# Side-chain swaps in a minibinder for an efflux adaptor subunit

The target is the periplasmic adaptor subunit of an RND efflux transporter.

Target sequence: MKNTFLLLSFSVILFSCGRKTEPDTTQVSDTIPVRIMQLSQQSGSNIIQASGQFTTDDEVLLSFKTNGIIKQIFVKEGDKISAGQVLATLDLTEINAQWQRDVLTVEKAQRDYDRTLRLFNDSVSTREQLDNSKTSLDLAKQQLNTTGFNRSHSEIRATQNGYVLRKMANVGQLITSGTAVLQTNGAGKSTWLLRVGLSDKEWSQVKTGDSAIIEVGDQKLYARISRKAEGIEAASGTFLTDIQITDRHSVPIATGMFGRCQILTSSNNQKGIWRIPYAALLDGDGNTGAVFITNDKQTAHRIPVSVAGIEKDQVLISGGLEQASALIISGSAYLKDQSLIRIIP

Starting binder: GKLPPDIYEQKGVLGFIFQNISEEEVEEVYEYFEGYSKKFLKRLKKAIKKLLKKAKGEKRFSLHIYVDEEDKNAEIFLILKDGKFFEEVVILD

Co-folded model of the target and the binder:
């Protein structure tokens, strides 16, 4: 029973005899004007989730160039350092004493040689005496060169402005030349990296330049893959991948801090990422939402979507659009599932 | 006229040893570093002038200069007849 029965009941009447054939005007009254955006499988991206530790691309290992006992390390992990700053010293007591003795020994040998040469030119000393004094001078100079080198390399100095990352030796330790004592970086001129380990499969799906979103606590930072290792790291059994932060942000980051990321691959598959206008997203709660799509340009269908992120005027969709031909980008507020639509320019 | 140093190399460090020189002869020391940048030469001259001030009135002394291109610095020692010394470090660019 519809309005027709009511009309027959109340009035005599003319409404009861009118069965309206819905005329061609249904497209005006019953259709909702919308604008659409074409979707293609090539607009999708795959998401790889990975985690790792923050580092920088300019880390330097600092060592003494000579052997000795470490007397002082003036810095600790996390300290800010300036180029040329003394970071560590060897015990200089024996080194200085030997060096000073060698300086004096050369001065004496030089005087003895100069005197013998004058006497030889005056035919007072022999060629043997001159040769002996020259040999003594040359030996003294060789000794001085050795101890002078040892003295000149008894300190570790910062090579650039930056921070101390690790202390790798202790005061009182006997250290050999070339053994790392400190690890440093160049703060303010370096770019922070998140270094993640990828499986074989994940590594094959990513490319240098792929976009990524790094999560640090409650914040998200934009980044890109800057480097892929060409071989497996033996300790972890994974391919190390560097993800360079491109966002200018004041988020406090320290070397070794844990981070997570989502890598947006450029590979074309059905599990990709779509970038859609923010206005097309309905009922968003940060991780999920809904959109209207049309596959026939005549009906709108409400589908749930997974949200990977929100940029100023665009939304990143990670799932739900795999079978959608077109997205409705205006007029969505007036739609219900299966609404009849009319596409406008 | 010339003031040749003893020059040696150890572990990639080039040592220049100028023995028994006067303040007037220091200008000849700088000639041995003309192959380095003008910025380095300025820093070297400034450092040696500091050392000469610390030496206060000594007429003769030795200069030992160790240039480390790997670590990008040069260490300069001014050494008096009694074995007392002063040092300065400059950045090599």
């Amino acid at each position: 029973m519809k309005n027709t029965f009511l009309l027959l009941s109340f009035s005599v009447i003319l409404f009861s005899c009118g069965r309206k054939t819905e005329p061609d005007t249904t497209q005006v009254s019953d259709t909702i004007p919308v604008r659409i955006m074409q979707l293609s499988q090539q607009s999708g991206s795959n998401i790889i989730q990975a985690s790792g530790q923050f580092t920088t691309d300019d880390e330097v290992l600092l060592s003494f160039k000579t052997n000795g006992i470490i007397k002082q390390i003036f810095v600790k992990e996390g300290d800010k350092i300036s180029a040329g700053q003394v970071l560590a010293t060897l015990d200089l007591t024996e080194i200085n004493a030997q060096w000073q003795r060698d300086v004096l020994t050369v001065e004496k040998a030089q005087r003895d040689y100069d005197r013998t040469l004058r006497l030889f030119n005056d035919s007072v000393s022999t060629r043997e005496q001159l040769d002996n004094s020259k040999t003594s001078l040359d030996l003294a100079k060789q000794q001085l060169n050795t101890t002078g080198f040892n003295r000149s390399h008894s300190e570790i100095r910062a090579t650039q402005n930056g921070y101390v990352l690790r202390k790798m030796a202790n005061v009182g330790q006997l250290i050999t030349s070339g053994t790392a004592v400190l690890q440093t970086n160049g703060a303010g001129k370096s770019t922070w990296l998140l270094r993640v380990g990828l499986s074989d499969k994940e590594w094959s799906q990513v490319k240098t330049g792929d976009s990524a979103i790094i999560e640090v606590g409650d914040q998200k930072l934009y980044a890109r893959i800057s480097r892929k290792a060409e071989g497996i790291e033996a300790a972890s059994g994974t391919f190390l991948t560097d993800i360079q932060i491109t966002d200018r942000h004041s988020v406090p980051i320290a070397t070794g801090m844990f981070g997570r990321c989502q890598i947006l691959t450029s590979s074309n598959n059905q599990k990709g990422i779509w970038r859609i206008p923010y206005a097309a997203l309905l009922d968003g709660d940060g991780n999920t939402g809904a959109v209207f799509i049309t596959n026939d340009k005549q009906t709108a269908h409400r589908i749930p979507v997974s949200v990977a992120g929100i940029e100023k005027d665009q939304v990143l969709i990670s799932g739900g659009l795999e079978q959608a031909s077109a997205l409705i980008i205006s007029g969505s507020a007036y739609l219900k599932d299966q609404s009849l639509i009319r596409i406008i320019p | 006229g010339k003031l040749p140093p003893d020059i040696y190399e150890q572990k990639g460090v080039l040592g220049f040893i100028f023995q028994n020189i006067s303040e007037e002869e220091v200008e000849e020391v700088y000639e041995y570093f003309e192959g380095y940048s003008k910025k380095f030469l300025k820093r070297l001259k400034k450092a040696i002038k500091k050392l000469l001030k610390k030496a206060k009135g000594e007429k003769r002394f030795s200069l030992h200069i160790y240039v480390d291109e790997e670590d990008k610095n040069a260490e300069i020692f001014l050494i008096l007849k009694d074995g007392k010394f002063f040092e300065e470090v400059v950045i090599l660019d």

All structures and binding outcomes here are computed predictions, not measurements.

## Trial 1

Problem: The starting binder is the first reference. What does Q19F+D71E do to it?

Solution: The modelled interface is essentially unchanged, so the reference stays. On binder strand 2, Q19 rests against target V106, and phenylalanine also reaches target K141 and L144. In a binder loop, D71 forms a salt bridge with target K65, whereas the longer glutamate only grazes K65 and T159. A gain may offset a loss, or neither swap may matter much.

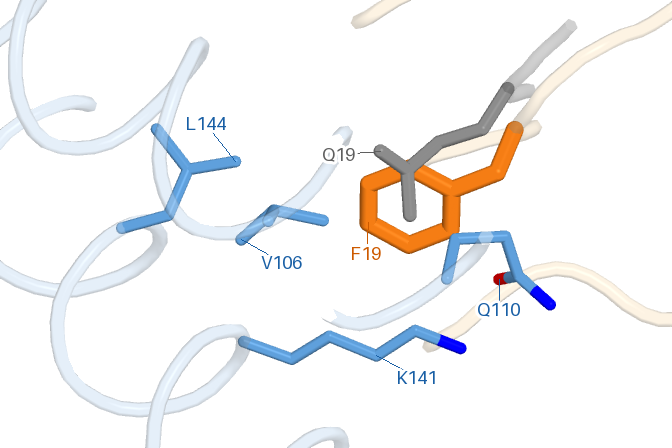
Q19F is shown with the old side chain gray, the new one orange, and target V106, Q110, K141 and L144 blue. Each close-up shows one of several predicted models, with close polar atoms joined by dashes; the text follows the consensus of the predictions, so the two can differ.

## Trial 2

Problem: How does Y8I+N20D, on binder strands 1 and 2, compare with the reference?

Solution: The modelled interface deteriorates sharply, and both swaps are dropped. Binder Y8 lies against target N145 and hydrogen-bonds to its backbone, while binder N20 has no consistent contact. The variant cannot be placed reliably. Isoleucine lacks tyrosine's reach and hydroxyl, a plausible cause, but the new charge at position 20 may contribute.

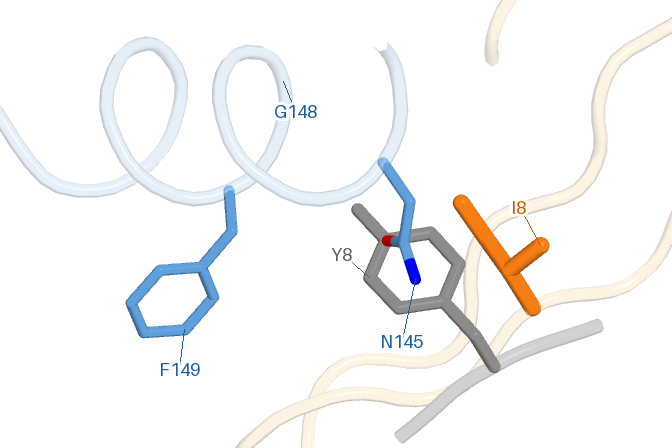
Y8I is shown beside target N145, G148 and F149.

## Trial 3

Problem: Y66F removes a hydroxyl from binder strand 3. What follows?

Solution: A large deterioration of the modelled interface follows, and the reference stands. Binder Y66 sits against target G148 and S152, small helix residues that leave room for a ring. With phenylalanine, the prediction settles on no dependable arrangement. The hydroxyl seems to matter in this sequence, but it has no identified hydrogen bond to the target, so the contacts do not explain why.

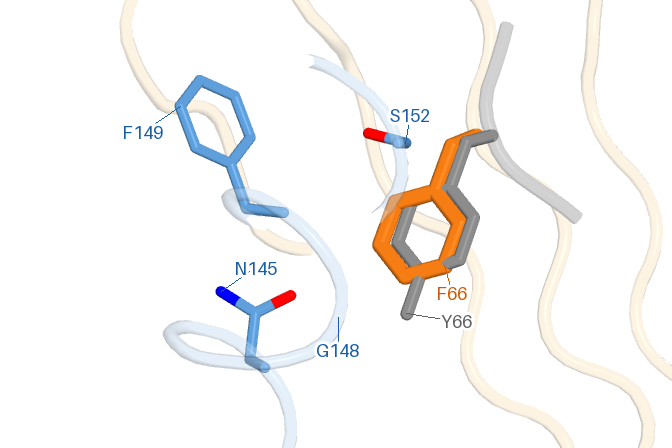
Y66F appears with target N145, G148, F149 and S152.

## Trial 4

Problem: What is the effect of I91L on binder strand 5?

Solution: The modelled interface improves, and I91L joins the reference. Isoleucine has no regular partner on the target, but leucine meets A83 in a target loop. Branching farther from the backbone probably helps it reach that small nonpolar side chain. Elsewhere, binder K11 gains a hydrogen bond to target S177.

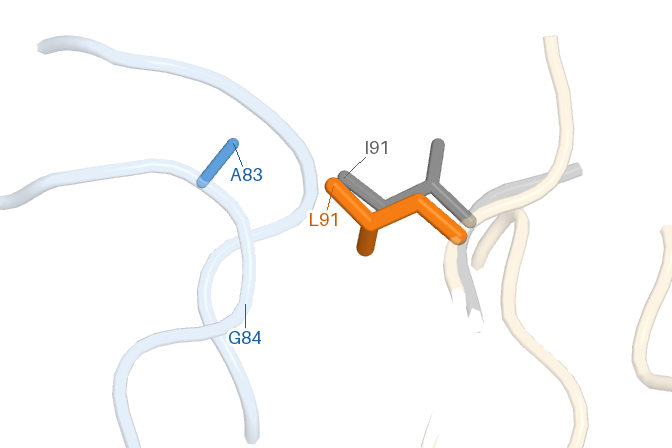
I91L is shown near target A83 and G84.

## Trial 5

Problem: D71Y+I79W puts aromatic rings in a binder loop and on strand 4. How does it fare?

Solution: The modelled interface deteriorates greatly, so neither swap is kept. In the reference, binder D71 pairs with target K65, and binder I79 nestles against target W99 and V103. The variant has no trustworthy placement. Tyrosine removes a charge and tryptophan may crowd the hydrophobic patch, but their effects cannot be separated.

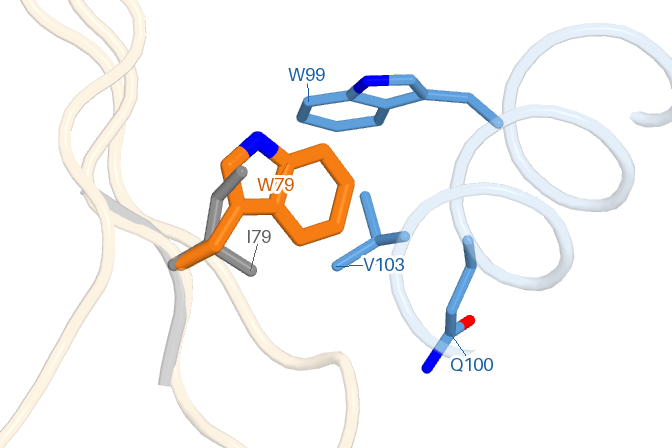
I79W is shown with target W99, Q100 and V103, the variant laid onto the earlier design's pose.

## Trial 6

Problem: What happens with Y66F+E75H, on binder strands 3 and 4?

Solution: The modelled interface improves greatly, and both swaps enter the reference. Binder F66 keeps the contacts with target G148 and S152 and adds F149. Binder E75 sits near the like-charged target E155, whereas histidine leans on target S152 and hydrogen-bonds to its backbone. Binder Y8 and I17 gain contacts with target Q142 and N145, respectively, and binder D82 gains a backbone hydrogen bond to target Q100.

Relief of charge repulsion is a reasonable explanation. Y66F alone fares badly in trial 3, so its effect appears to depend on context, which now includes both H75 and L91.

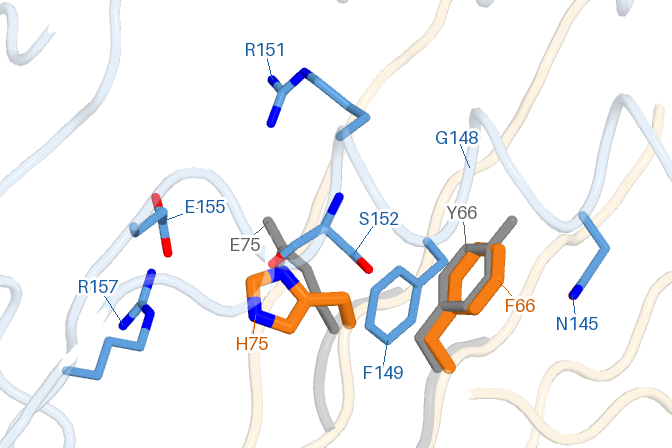
Y66F+E75H is shown among target residues including G148, F149, S152 and E155.

## Trial 7

Problem: How does the reference respond to I17L+V89Y, on binder strands 2 and 5?

Solution: This pair improves the modelled interface and is carried forward. Binder position 17 moves its contact from target N145 to K141 and L144, whose hydrocarbon portions suit leucine. Binder Y89 keeps valine's contact with target R157 and extends to G84.

Binder H64 now touches and hydrogen-bonds to target N145, and binder H75 bonds to the side chain of target S152 instead of its backbone. Hydrogen bonds from binder D68 to target H153 and binder D82 to target Q100 disappear. Better packing may outweigh these losses, though neither swap can be credited alone.

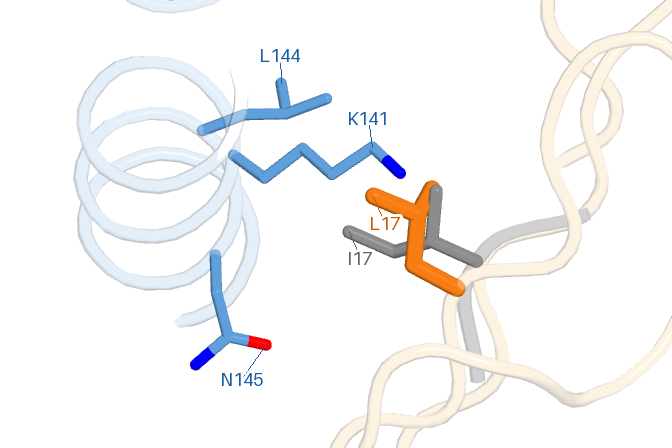
I17L appears beside target K141, L144 and N145.

## Trial 8

Problem: E87D shortens an acidic side chain on binder strand 5. What is the result?

Solution: The modelled interface holds about level, and the reference keeps E87. Glutamate forms a salt bridge with target R151 but also lies near the acidic target E155. Aspartate engages neither steadily, so the lost attraction and lost repulsion may roughly cancel.

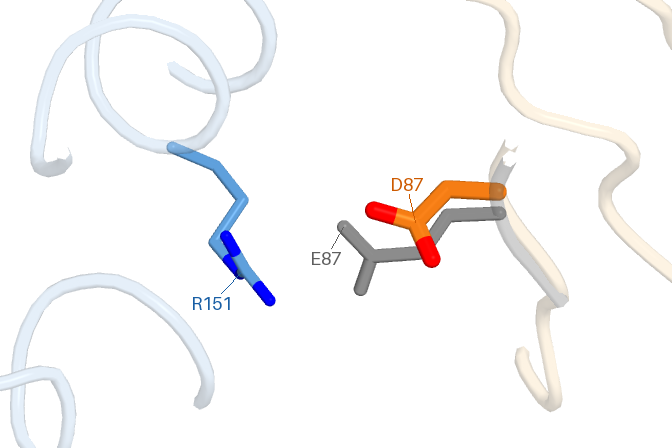
E87D is shown with target R151.

## Trial 9

Problem: What does D82V do in a binder loop?

Solution: Little changes in the modelled interface, and the swap is not adopted. Aspartate only brushes target L104, and valine makes similarly faint contact with target L104 and E107. This side chain seems too peripheral for the change in chemistry to count.

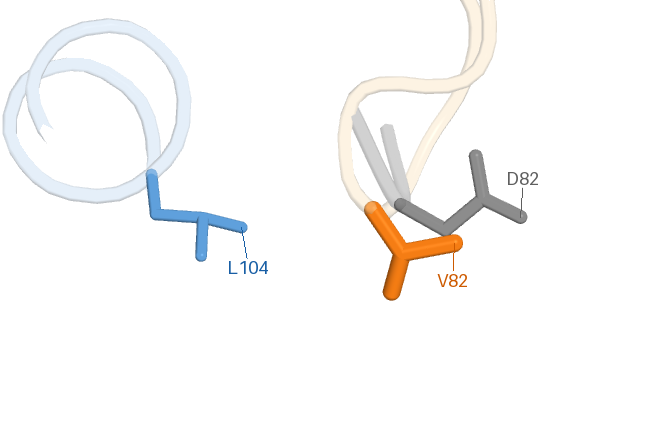
D82V is shown near target L104.

## Trial 10

Problem: How does Q10Y, on binder strand 1, fare?

Solution: The modelled interface deteriorates, so Q10 stays. Glutamine lies against target F149, and tyrosine adds target T146. Binder H75 also regains its bond to the backbone of target S152. However, binder Y8 loses target K141 and Q142, and binder K11 loses its hydrogen bond to the backbone of target K65. The larger ring may gain its contact at its neighbours' expense.

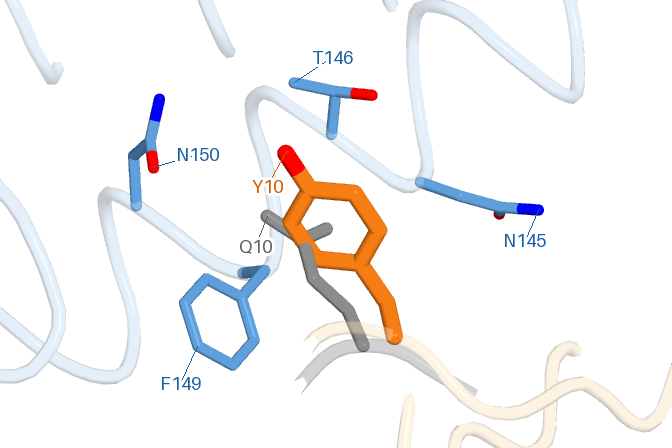
Q10Y appears with target N145, T146, F149 and N150.

## Trial 11

Problem: K11Q+E87Y replaces two charged binder residues. What happens?

Solution: The modelled interface deteriorates severely, and the reference is retained. Binder K11, in a loop, lies along target F149 and hydrogen-bonds to the backbone of target K65, while binder E87 pairs with target R151. The variant's position is too uncertain to show new contacts. Trial 8 suggests that the salt bridge is dispensable, leaving the lost lysine, the bulky tyrosine or both as likelier causes.

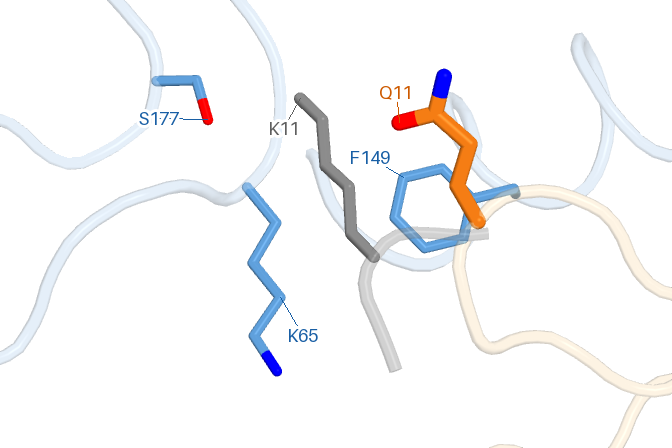
K11Q is shown with target K65, F149 and S177, the variant laid onto the earlier design's pose.

## Trial 12

Problem: F77A+L91V shrinks side chains on binder strands 4 and 5. How does it compare?

Solution: With these swaps the modelled interface deteriorates, and both are set aside. Binder F77 spans target W99, R151 and S152, whereas alanine reaches only W99. Binder position 91 trades a by now faint contact with target A83 for another with G84.

Among other shifts, binder H75 loses its hydrogen bond to target S152, while binder D68 and Y89 gain bonds to target H153 and the S152 backbone, respectively. Losing the ring is probably the larger cost, although it is not tested alone.

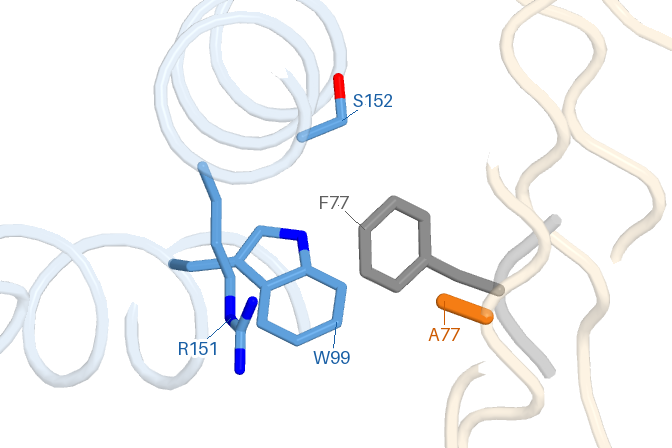
F77A is shown beside target W99, R151 and S152.

## Trial 13

Problem: What comes of D71N+E87M, which neutralizes two binder acids?

Solution: The modelled interface deteriorates, leaving the reference as it is. The salt bridges to target K65 and R151 vanish, and the binder docks differently. Its N71 has no lasting contact, and its M87 lies on target L281, L282, D283 and G284. Each bridge is lost without evident cost in trial 1 or 8, so the cause may be losing both together, or methionine favoring another hydrophobic patch.

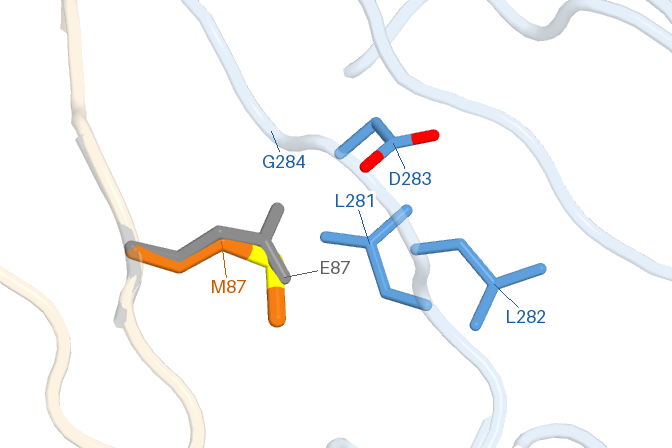
E87M is shown with target L281, L282, D283 and G284, the old binder laid onto the new pose.

## Trial 14

Problem: What is the effect of H64Y+E87Y, on binder strands 3 and 5?

Solution: The modelled interface deteriorates by a wide margin, and neither swap is kept. In the reference, binder H64 contacts target L144 and hydrogen-bonds to N145, while binder E87 pairs with target R151. The variant sits differently, with Y64 against target I310 and Y87 against target L282 and D283. Either tyrosine may fit the original site poorly. Both variants containing E87Y fare very badly, but neither isolates it.

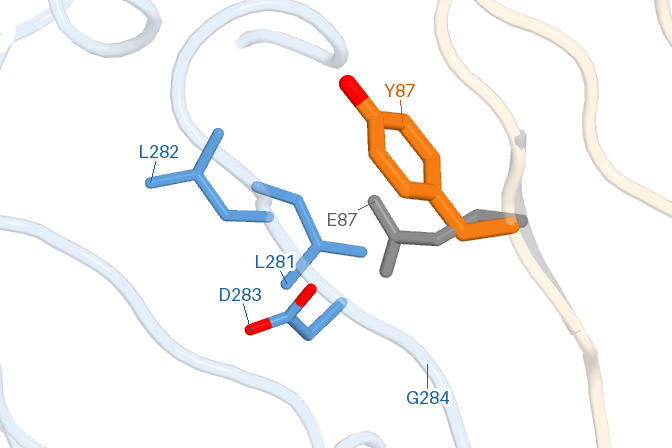
E87Y is shown with target L281, L282, D283 and G284, the old binder laid onto the new pose.

## What this target wants from a binder

The best design carries I17L+Y66F+E75H+V89Y+I91L. Its modelled interface is confidently placed and greatly improved over the start.

Final binder: GKLPPDIYEQKGVLGFLFQNISEEEVEEVYEYFEGYSKKFLKRLKKAIKKLLKKAKGEKRFSLHIFVDEEDKNAHIFLILKDGKFFEEYVLLD

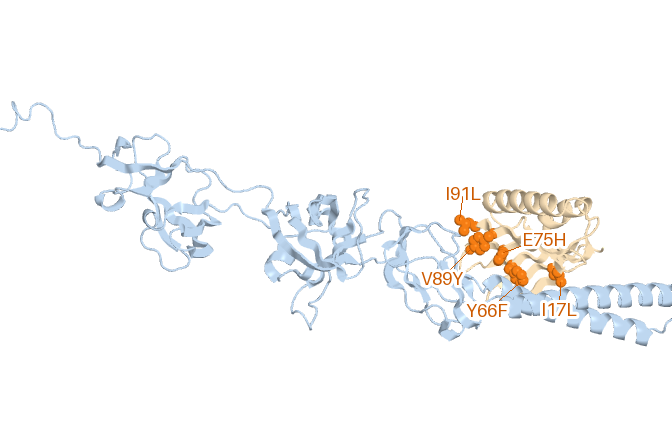
The whole final complex is shown with the target pale blue, the binder pale orange, and side chains that differ from the start as orange spheres.

The predictions favor binder strands that lay aromatic and aliphatic side chains across the target's helices. Binder F77, I79 and F85 gather around target W99, binder F66 covers target G148, F149 and S152, and binder Y8 and L17 meet the stretch from target K141 to N145. Binder Q10, K11 and V13 surround target F149. Toward the target's A83 and G84 loop, the favored residues are leucine at binder position 91 and, tested together with L17, tyrosine at 89.

Among polar residues, the predictions favor hydrogen-bonding histidines at binder positions 64 and 75, facing target N145 and S152. H75 avoids an acid near target E155, and F66 is favored only in designs that also carry H75 and L91. Binder acids form salt bridges from D6 to target K141, from D68 and D71 to target K65, and from E87 to target R151, although the last appears dispensable.

The predictions disfavor tyrosine at binder position 10. With less certainty, because the swaps come in pairs, they also argue against removing the rings at 8 and 77, replacing K11, enlarging 64 or 79, and putting uncharged residues at 71 and 87.